Editing a minibinder against a bacterial S9 peptidase

The target is a bacterial Peptidase S9 prolyl oligopeptidase catalytic domain-containing protein, possibly just one domain of it.

Target sequence: MEINISELNFFEEVEGKKIEYSMVETWDGLYTPVAIRKPSGEGPFPIVLMAAGNGGEGLPWLMDAVRNRAYTMDRLVDAGFACAWLRYRTEVELGYNNGGTMVRDMRQGREMFNRSPLEYEDEIAIIEFFKNKTWVDPNKIGVVGMSHGGEMALKIVSEYHGLAAAVASEPASHEYLALMPDETAFVNEDTGLRNIEEMQMAEVDKVRKRIDMDIARERIKGIKTPVLVMGRDEDHLQGIFRTSFDLLDEAGKNVEWVSYDHDYHGYVFPIKGDDGKYILNDVQIKAIDHVISWLGIKFTQA

Starting minibinder, 76 residues: MRERRVEKLREVRDLAESFSDEEFARFLPPENGGGPTDEQLDEAVERMRPIAGDDEELLDAAVVSLFLHARRRARR

Here is the predicted structure of the unmutated complex.
Amino acid sequence: MEINISELNFFEEVEGKKIEYSMVETWDGLYTPVAIRKPSGEGPFPIVLMAAGNGGEGLPWLMDAVRNRAYTMDRLVDAGFACAWLRYRTEVELGYNNGGTMVRDMRQGREMFNRSPLEYEDEIAIIEFFKNKTWVDPNKIGVVGMSHGGEMALKIVSEYHGLAAAVASEPASHEYLALMPDETAFVNEDTGLRNIEEMQMAEVDKVRKRIDMDIARERIKGIKTPVLVMGRDEDHLQGIFRTSFDLLDEAGKNVEWVSYDHDYHGYVFPIKGDDGKYILNDVQIKAIDHVISWLGIKFTQA
Amino acid sequence: MRERRVEKLREVRDLAESFSDEEFARFLPPENGGGPTDEQLDEAVERMRPIAGDDEELLDAAVVSLFLHARRRARR
């Protein structure tokens, strides 16, 4: 489905819930979409922005998400937070796995995945868009980022201080930590390019050996925002998640760590199964309860 | 630093908006739906280098932004 950009706002009712879609203007005059839910009442509300991992394209992804990935959104709204899904102007993993539909970067596949700063500048534009809403408390804006969105949360809080709290869930922090891929692994035989998402980085010691520590520590130095880092016990990237926490903690940042025993990547954003019911277990409920409680505490302390 | 990055990205927008139809066409992806060709990437890098200077992350952002502006213009 293709939307007319000149129609910057519209509404949809999904399962009795009013969704507002907005096209947020980027700093350089392009557009990126958000899908918004608000609790009842007048506000101003705290707001939690949700950033998922790789994949999908803009508004169609958001329309699917408000139908099929809305459990955590529902829980946040029930707890009194406004909530929004966001996407990036670029939906493609530039530079490392499929070459993108738009740009095959000459650096892709032979070096660290190098995602453009466009995406975090767009997310900052989205945060500022919400700060200007009369129904938002501008001192109580948080992010829950998962996977790529978790890495983005870390990148944002390193250079931008408009968030009260950031949750980096299973953060795929390869670029943020300046980590080089294993030279001998993950080579696609057809393209000759490396797929860094297939790297096995479960062990902290292996991760730390491959980090440019001077770059990673310089990035971390700018963080002032409270951060919650969340892991998944058996994730092949658990070493990246834990190293993200360890380096923030070593730098004296306000950072907390939790990890959960769950079967798949992305447990903080439950997805509906084919029967229309969320694939959801007690571990995910506990994890989501913790996120909501942690955000509430940090918003009160803001 | 962020302010300078945003300013440079606006320069990319302004340049892309100034393109003739012939220049603009050189930055559109191939009609078969693939990504930019090596020639398109080489030209984009060359055109964006004066904006980005020696900042390689900004160069990457500028190149991507150029193609995104071209794609948006073509969809209008």

Every structure and every effect on binding here is a computational prediction rather than a measurement.

The binder's Arg5, in helix 1, lies against the target's Pro117, Tyr120 and Glu121, hydrogen-bonds to Tyr120 and forms salt bridges with Glu121 and Glu159. Is Arg5 to Ala a good idea or a bad idea for binding? A bad idea: predicted binding drops sharply. Alanine only grazes the target's Trp27, and probably lacks the reach and charge to engage the glutamates. The starting sequence remains the working design.

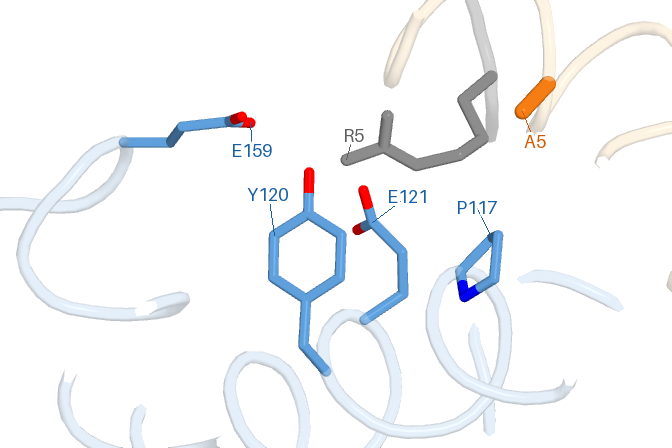
Arg5 to Ala, with the old side chain gray, the new one orange, and target residues Pro117, Tyr120, Glu121 and Glu159 blue. Here and below, any dashes link polar atoms that lie close in one sampled model; only those that persist from model to model count as bonds in the text.

With Arg5 to Glu, which reverses the charge facing those glutamates, does the variant hold on as well as before? No, it is predicted to hold on far less well. It finds no reliable placement on the target, plausibly because repulsion replaces attraction. Arg5 stays.

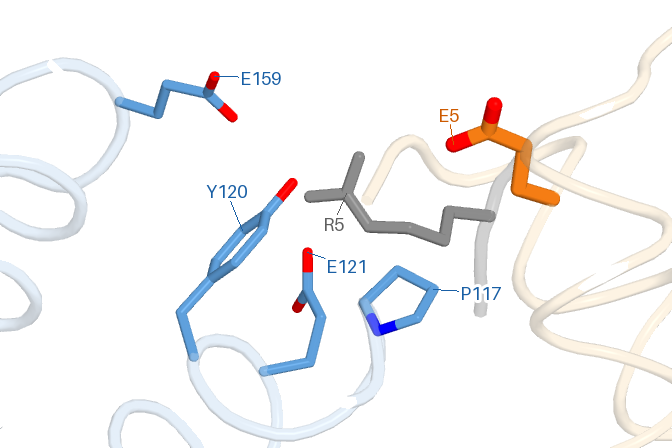
Arg5 to Glu, with the target's Pro117, Tyr120, Glu121 and Glu159.

Suppose Gly34 to Asn is introduced in a binder loop, where glycine just brushes the target's Thr101. What happens to binding? Little change is predicted. Asparagine brushes Thr101 just as lightly, suggesting a peripheral position. Elsewhere, the binder's Arg72 trades contact with the target's Ile5 for a salt bridge to Glu93. The edit is not kept.

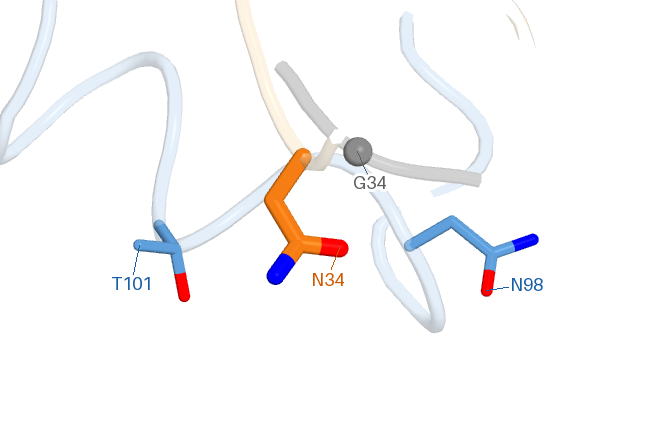
Gly34 to Asn, with the target's Asn98 and Thr101.

The binder's Arg13, in helix 1, only skims the target's Trp27, Asp28 and Gly29. What happens to binding in the Arg13 to Leu variant? It is predicted to fall steeply, so Arg13 stays. No dependable bound arrangement emerges. Such faint contacts hardly explain the loss, though a long, positive side chain may suit the neighborhood of Asp28.

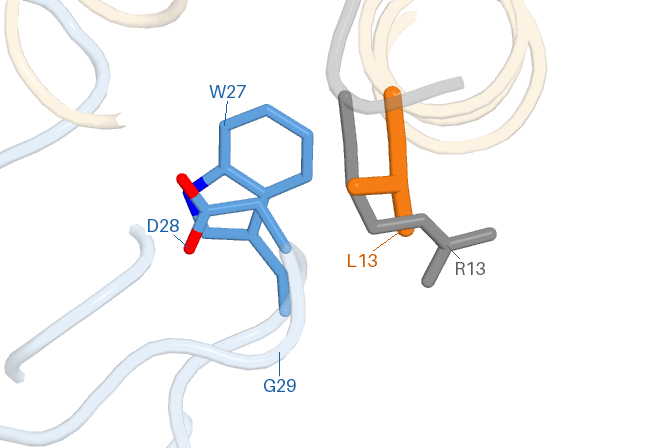
Arg13 to Leu, with the target's Trp27, Asp28 and Gly29.

In helix 4, the binder's Ala61 nestles against the target's Pro117 and Leu118. What is the binding outcome of Ala61 to Pro? A large predicted reduction, and the edit is dropped. The variant cannot be placed with confidence. Proline lacks the backbone hydrogen that a helix uses for bonding, so it likely distorts this one at the interface.

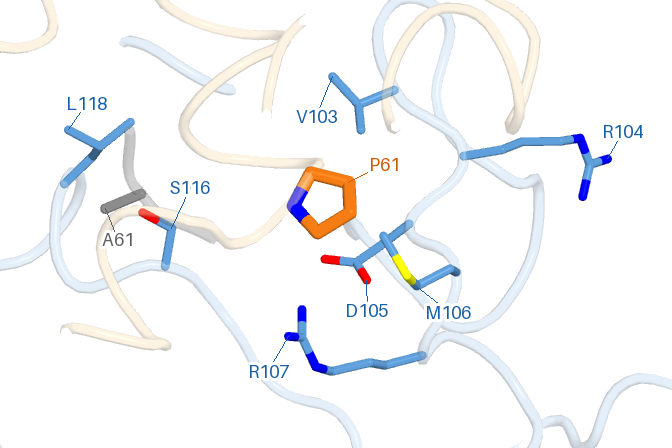
Ala61 to Pro, laid onto the earlier design's pose, with target residues including Val103, Asp105, Ser116 and Leu118.

The binder's Leu59, also in helix 4, has no lasting contact with the target. Leu59 to Ser: good idea or bad? Bad, as computed binding plunges, and Leu59 stays. The variant's position on the target becomes uncertain. Interface contacts do not explain this; leucine may support the binder's own hydrophobic core in a way that small, polar serine cannot.

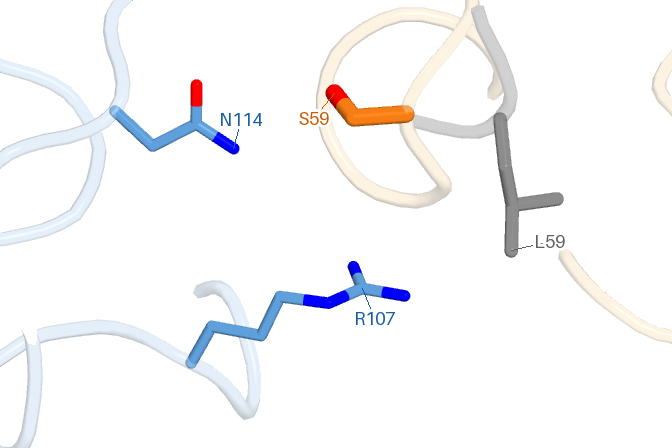
Leu59 to Ser, laid onto the earlier design's pose, with the target's Arg107 and Asn114.

Gly34 to Leu puts a hydrophobic side chain where the binder's loop brushes the target's Thr101. Does this variant hold on as well as the working design? Yes, about as well, by prediction. Leucine merely grazes the target's Tyr96 and Asp105, so, like asparagine, it seems to find little to grip. Gly34 stays.

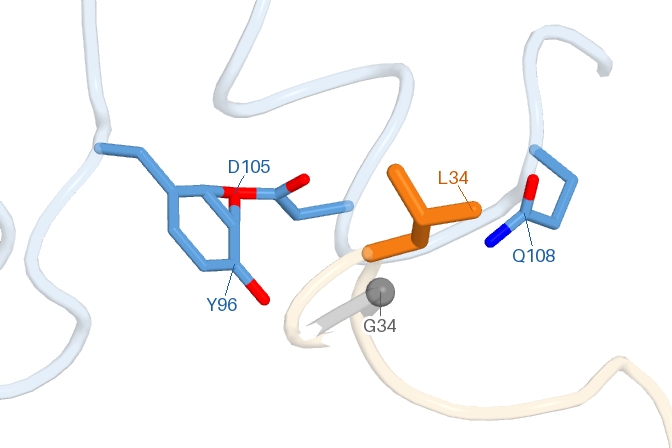
Gly34 to Leu, with the target's Tyr96, Asp105 and Gln108.

Next along the loop, the binder's Gly35 also makes only glancing contact with the target's Thr101. Suppose Gly35 to Gln is introduced: what happens to binding? It is predicted to improve. Glutamine hydrogen-bonds to Thr101, which may anchor the loop. In helix 1, the binder's Leu9 gains contact with the target's Trp27 and Glu121, and the binder's Arg13 with the target's Asp28, although the binder's Arg10 loses its hydrogen bond to the Trp27 backbone. Gln35 joins the working design.

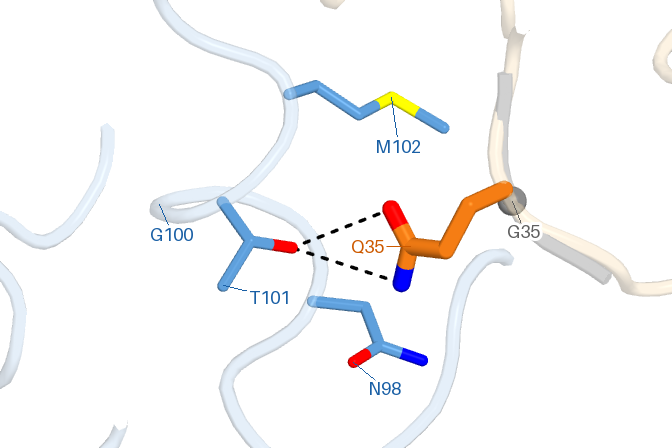
Gly35 to Gln, with the target's Asn98, Gly100, Thr101 and Met102.

The binder's Arg13 now rests against the target's Asp28 and Gly29. What happens to binding in the Arg13 to Tyr variant? Predicted binding goes down. Tyrosine meets the same residues, but the binder shifts on the target. Its bulk may replace some of arginine's packing without supplying the charge. The edit is set aside.

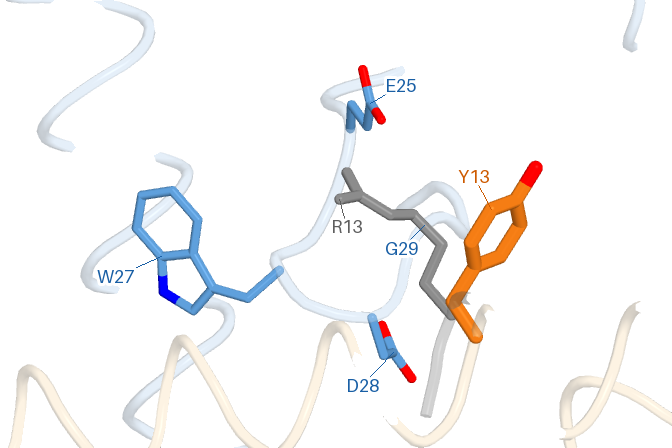
Arg13 to Tyr, with the target's Glu25, Trp27, Asp28 and Gly29.

The binder's Arg5 still hydrogen-bonds to the target's Tyr120 and pairs with Glu121 and Glu159. What is the binding outcome of Arg5 to Leu? A large computed reduction, so arginine remains. Leucine lies against the target's Pro117 and Glu121 but makes none of those polar bonds. Together with the alanine and glutamate variants, this suggests that the site needs a positive charge with reach.

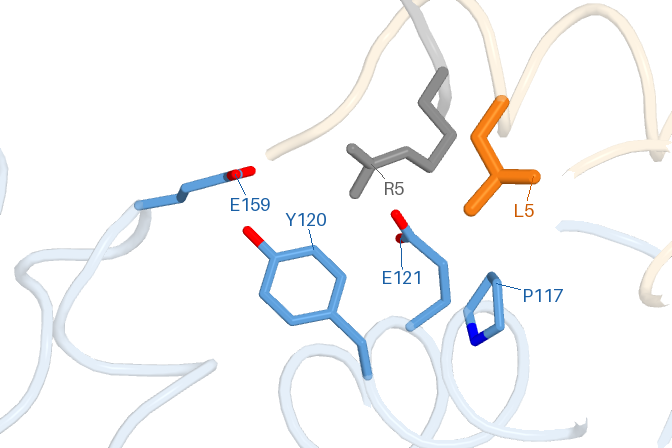
Arg5 to Leu, with the target's Pro117, Tyr120, Glu121 and Glu159.

The binder's Leu41, in helix 3, grazes the target's Met102, while its Arg72, in helix 4, leans on the target's Leu30. Leu41 to Val with Arg72 to Thr: good idea or bad? Bad; predicted affinity drops a long way, and neither edit is kept. Valine meets the target's Phe113 and threonine still reaches Leu30, but the binder moves and its Ala61 loses the target's Leu118. The shorter side chains may seat it less well, though neither can be blamed alone.

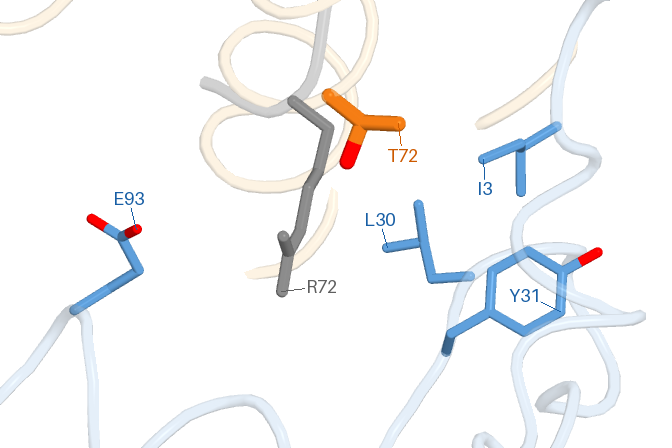
Arg72 to Thr, with the target's Ile3, Leu30, Tyr31 and Glu93.

Arg13 to Glu changes the binder residue resting on the target's Asp28 and Gly29, and Gln35 to Phe changes the one bonded to the target's Thr101. Does a variant with both hold on as well as before? No, its modelled hold is much weaker. Glutamate keeps the same neighbors, while phenylalanine loses the hydrogen bond and scarcely reaches the target's Leu94 and Asn98. Repulsion from Asp28, the missing bond or both could be responsible. Both edits are dropped.

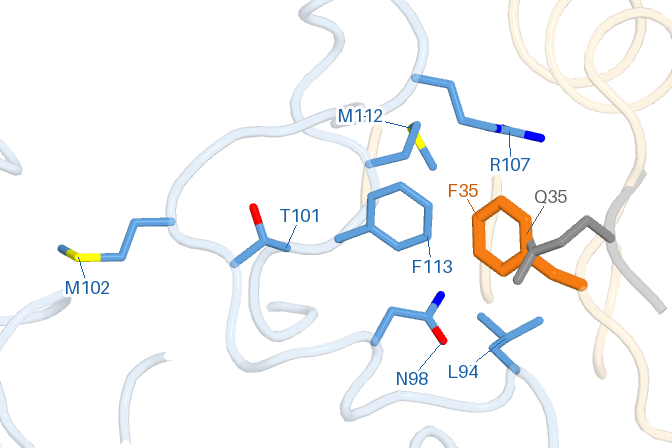
Gln35 to Phe, with target residues including Leu94, Asn98, Thr101 and Met102.

Suppose Arg13 to Thr shortens the binder side chain lying against the target's Asp28 and Gly29. What happens to binding? It is expected to weaken greatly. Threonine hydrogen-bonds to the Asp28 backbone, but the binder shifts, its Leu9 loses the target's Asp28 and Glu121, and its Glu57 approaches the target's like-charged Glu175. As with the other replacements here, arginine's reach and charge are probably missed. Arg13 stays.

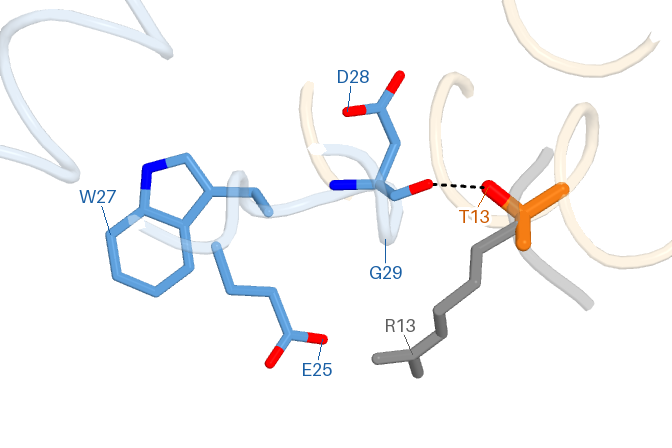
Arg13 to Thr, with the target's Glu25, Trp27, Asp28 and Gly29.

The binder's Phe24, in helix 2, makes no consistent target contact, and its Val64, in helix 4, sits against the target's Leu118. What happens to binding with Phe24 to Leu and Val64 to Gln together? It is predicted to go up. Leu24 stays off the interface, while Gln64 touches the target's Met106 and hydrogen-bonds to Ser116. The binder resettles, bringing its Leu41 and Val63 against Met106 too. The new polar contact may help, but the effects of the edits cannot be separated. Both enter the working design.

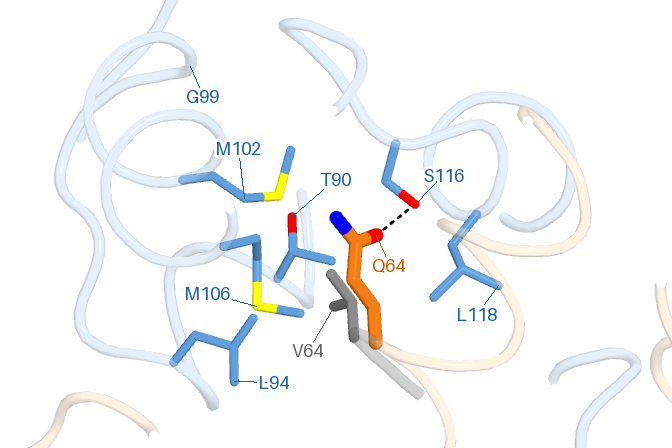
Val64 to Gln, with target residues including Leu94, Met106, Ser116 and Leu118.

The binder's Glu17, in helix 1, has no regular partner on the target. What is the binding outcome of Glu17 to Asp, which keeps the charge on a shorter side chain? A predicted improvement, and the edit is kept. Aspartate has no regular partner either, yet the binder shifts: its Asp60 meets the target's Pro117, while its Leu41 and Val63 leave the target's Met106. The contacts offer no clear explanation, and the effect may be indirect.

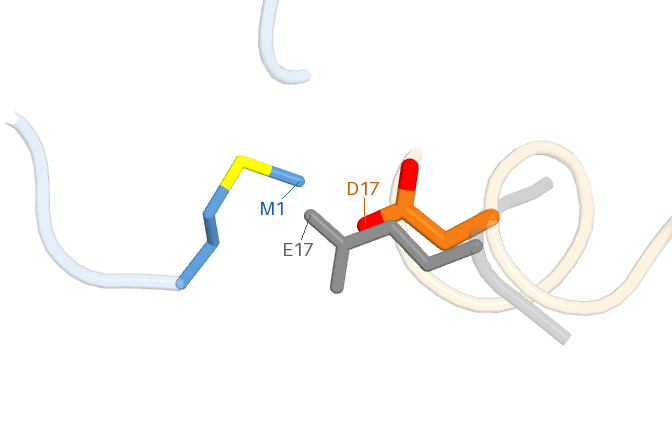
Glu17 to Asp, with the target's Met1.

This working design is the best overall, with far better predicted binding than the start and a confidently modelled interface. It carries Glu17 to Asp, Phe24 to Leu, Gly35 to Gln and Val64 to Gln.

Final sequence: MRERRVEKLREVRDLADSFSDEELARFLPPENGGQPTDEQLDEAVERMRPIAGDDEELLDAAVQSLFLHARRRARR

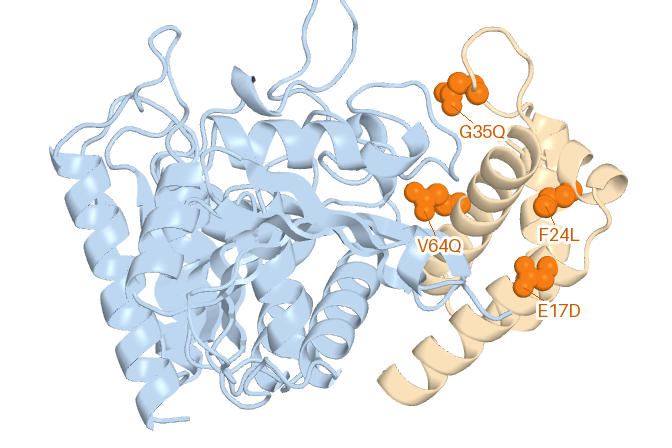
The final complex, with the target pale blue, the binder pale orange and side chains that differ from the start as orange spheres.

So what does this target want? The predictions favor an interface carried by binder helices 1 and 4. On helix 1, they favor long, positive side chains facing acidic ones: Arg2 and Arg5 at the target's Glu121 and Glu159, and Arg13 at its Asp28. Between them, the binder's hydrophobic Val6 and Leu9 cover the target's Trp27.

On helix 4, the predictions favor small Ala61 against the target's Leu118 and polar Gln64, tested only alongside Leu24, beside the target's Ser116. In the final model, the binder's Ser65 and His69 hydrogen-bond to the target's Asp28, the binder's Leu68 meets the target's Leu30 and Leu94, and the binder's Arg71, Arg72 and Arg75 gather around the target's Glu93. Gln35 and Asp17 are favored in the binder too, though neither holds a firm target contact in that model, while position 34 tolerates both replacements tried.

The predictions argue against replacing the binder's Arg5 or Arg13, putting proline at position 61, or shortening Leu41 and Arg72 together. They also caution against giving up a hydrophobic residue such as the binder's Leu59 merely because it lies off the interface.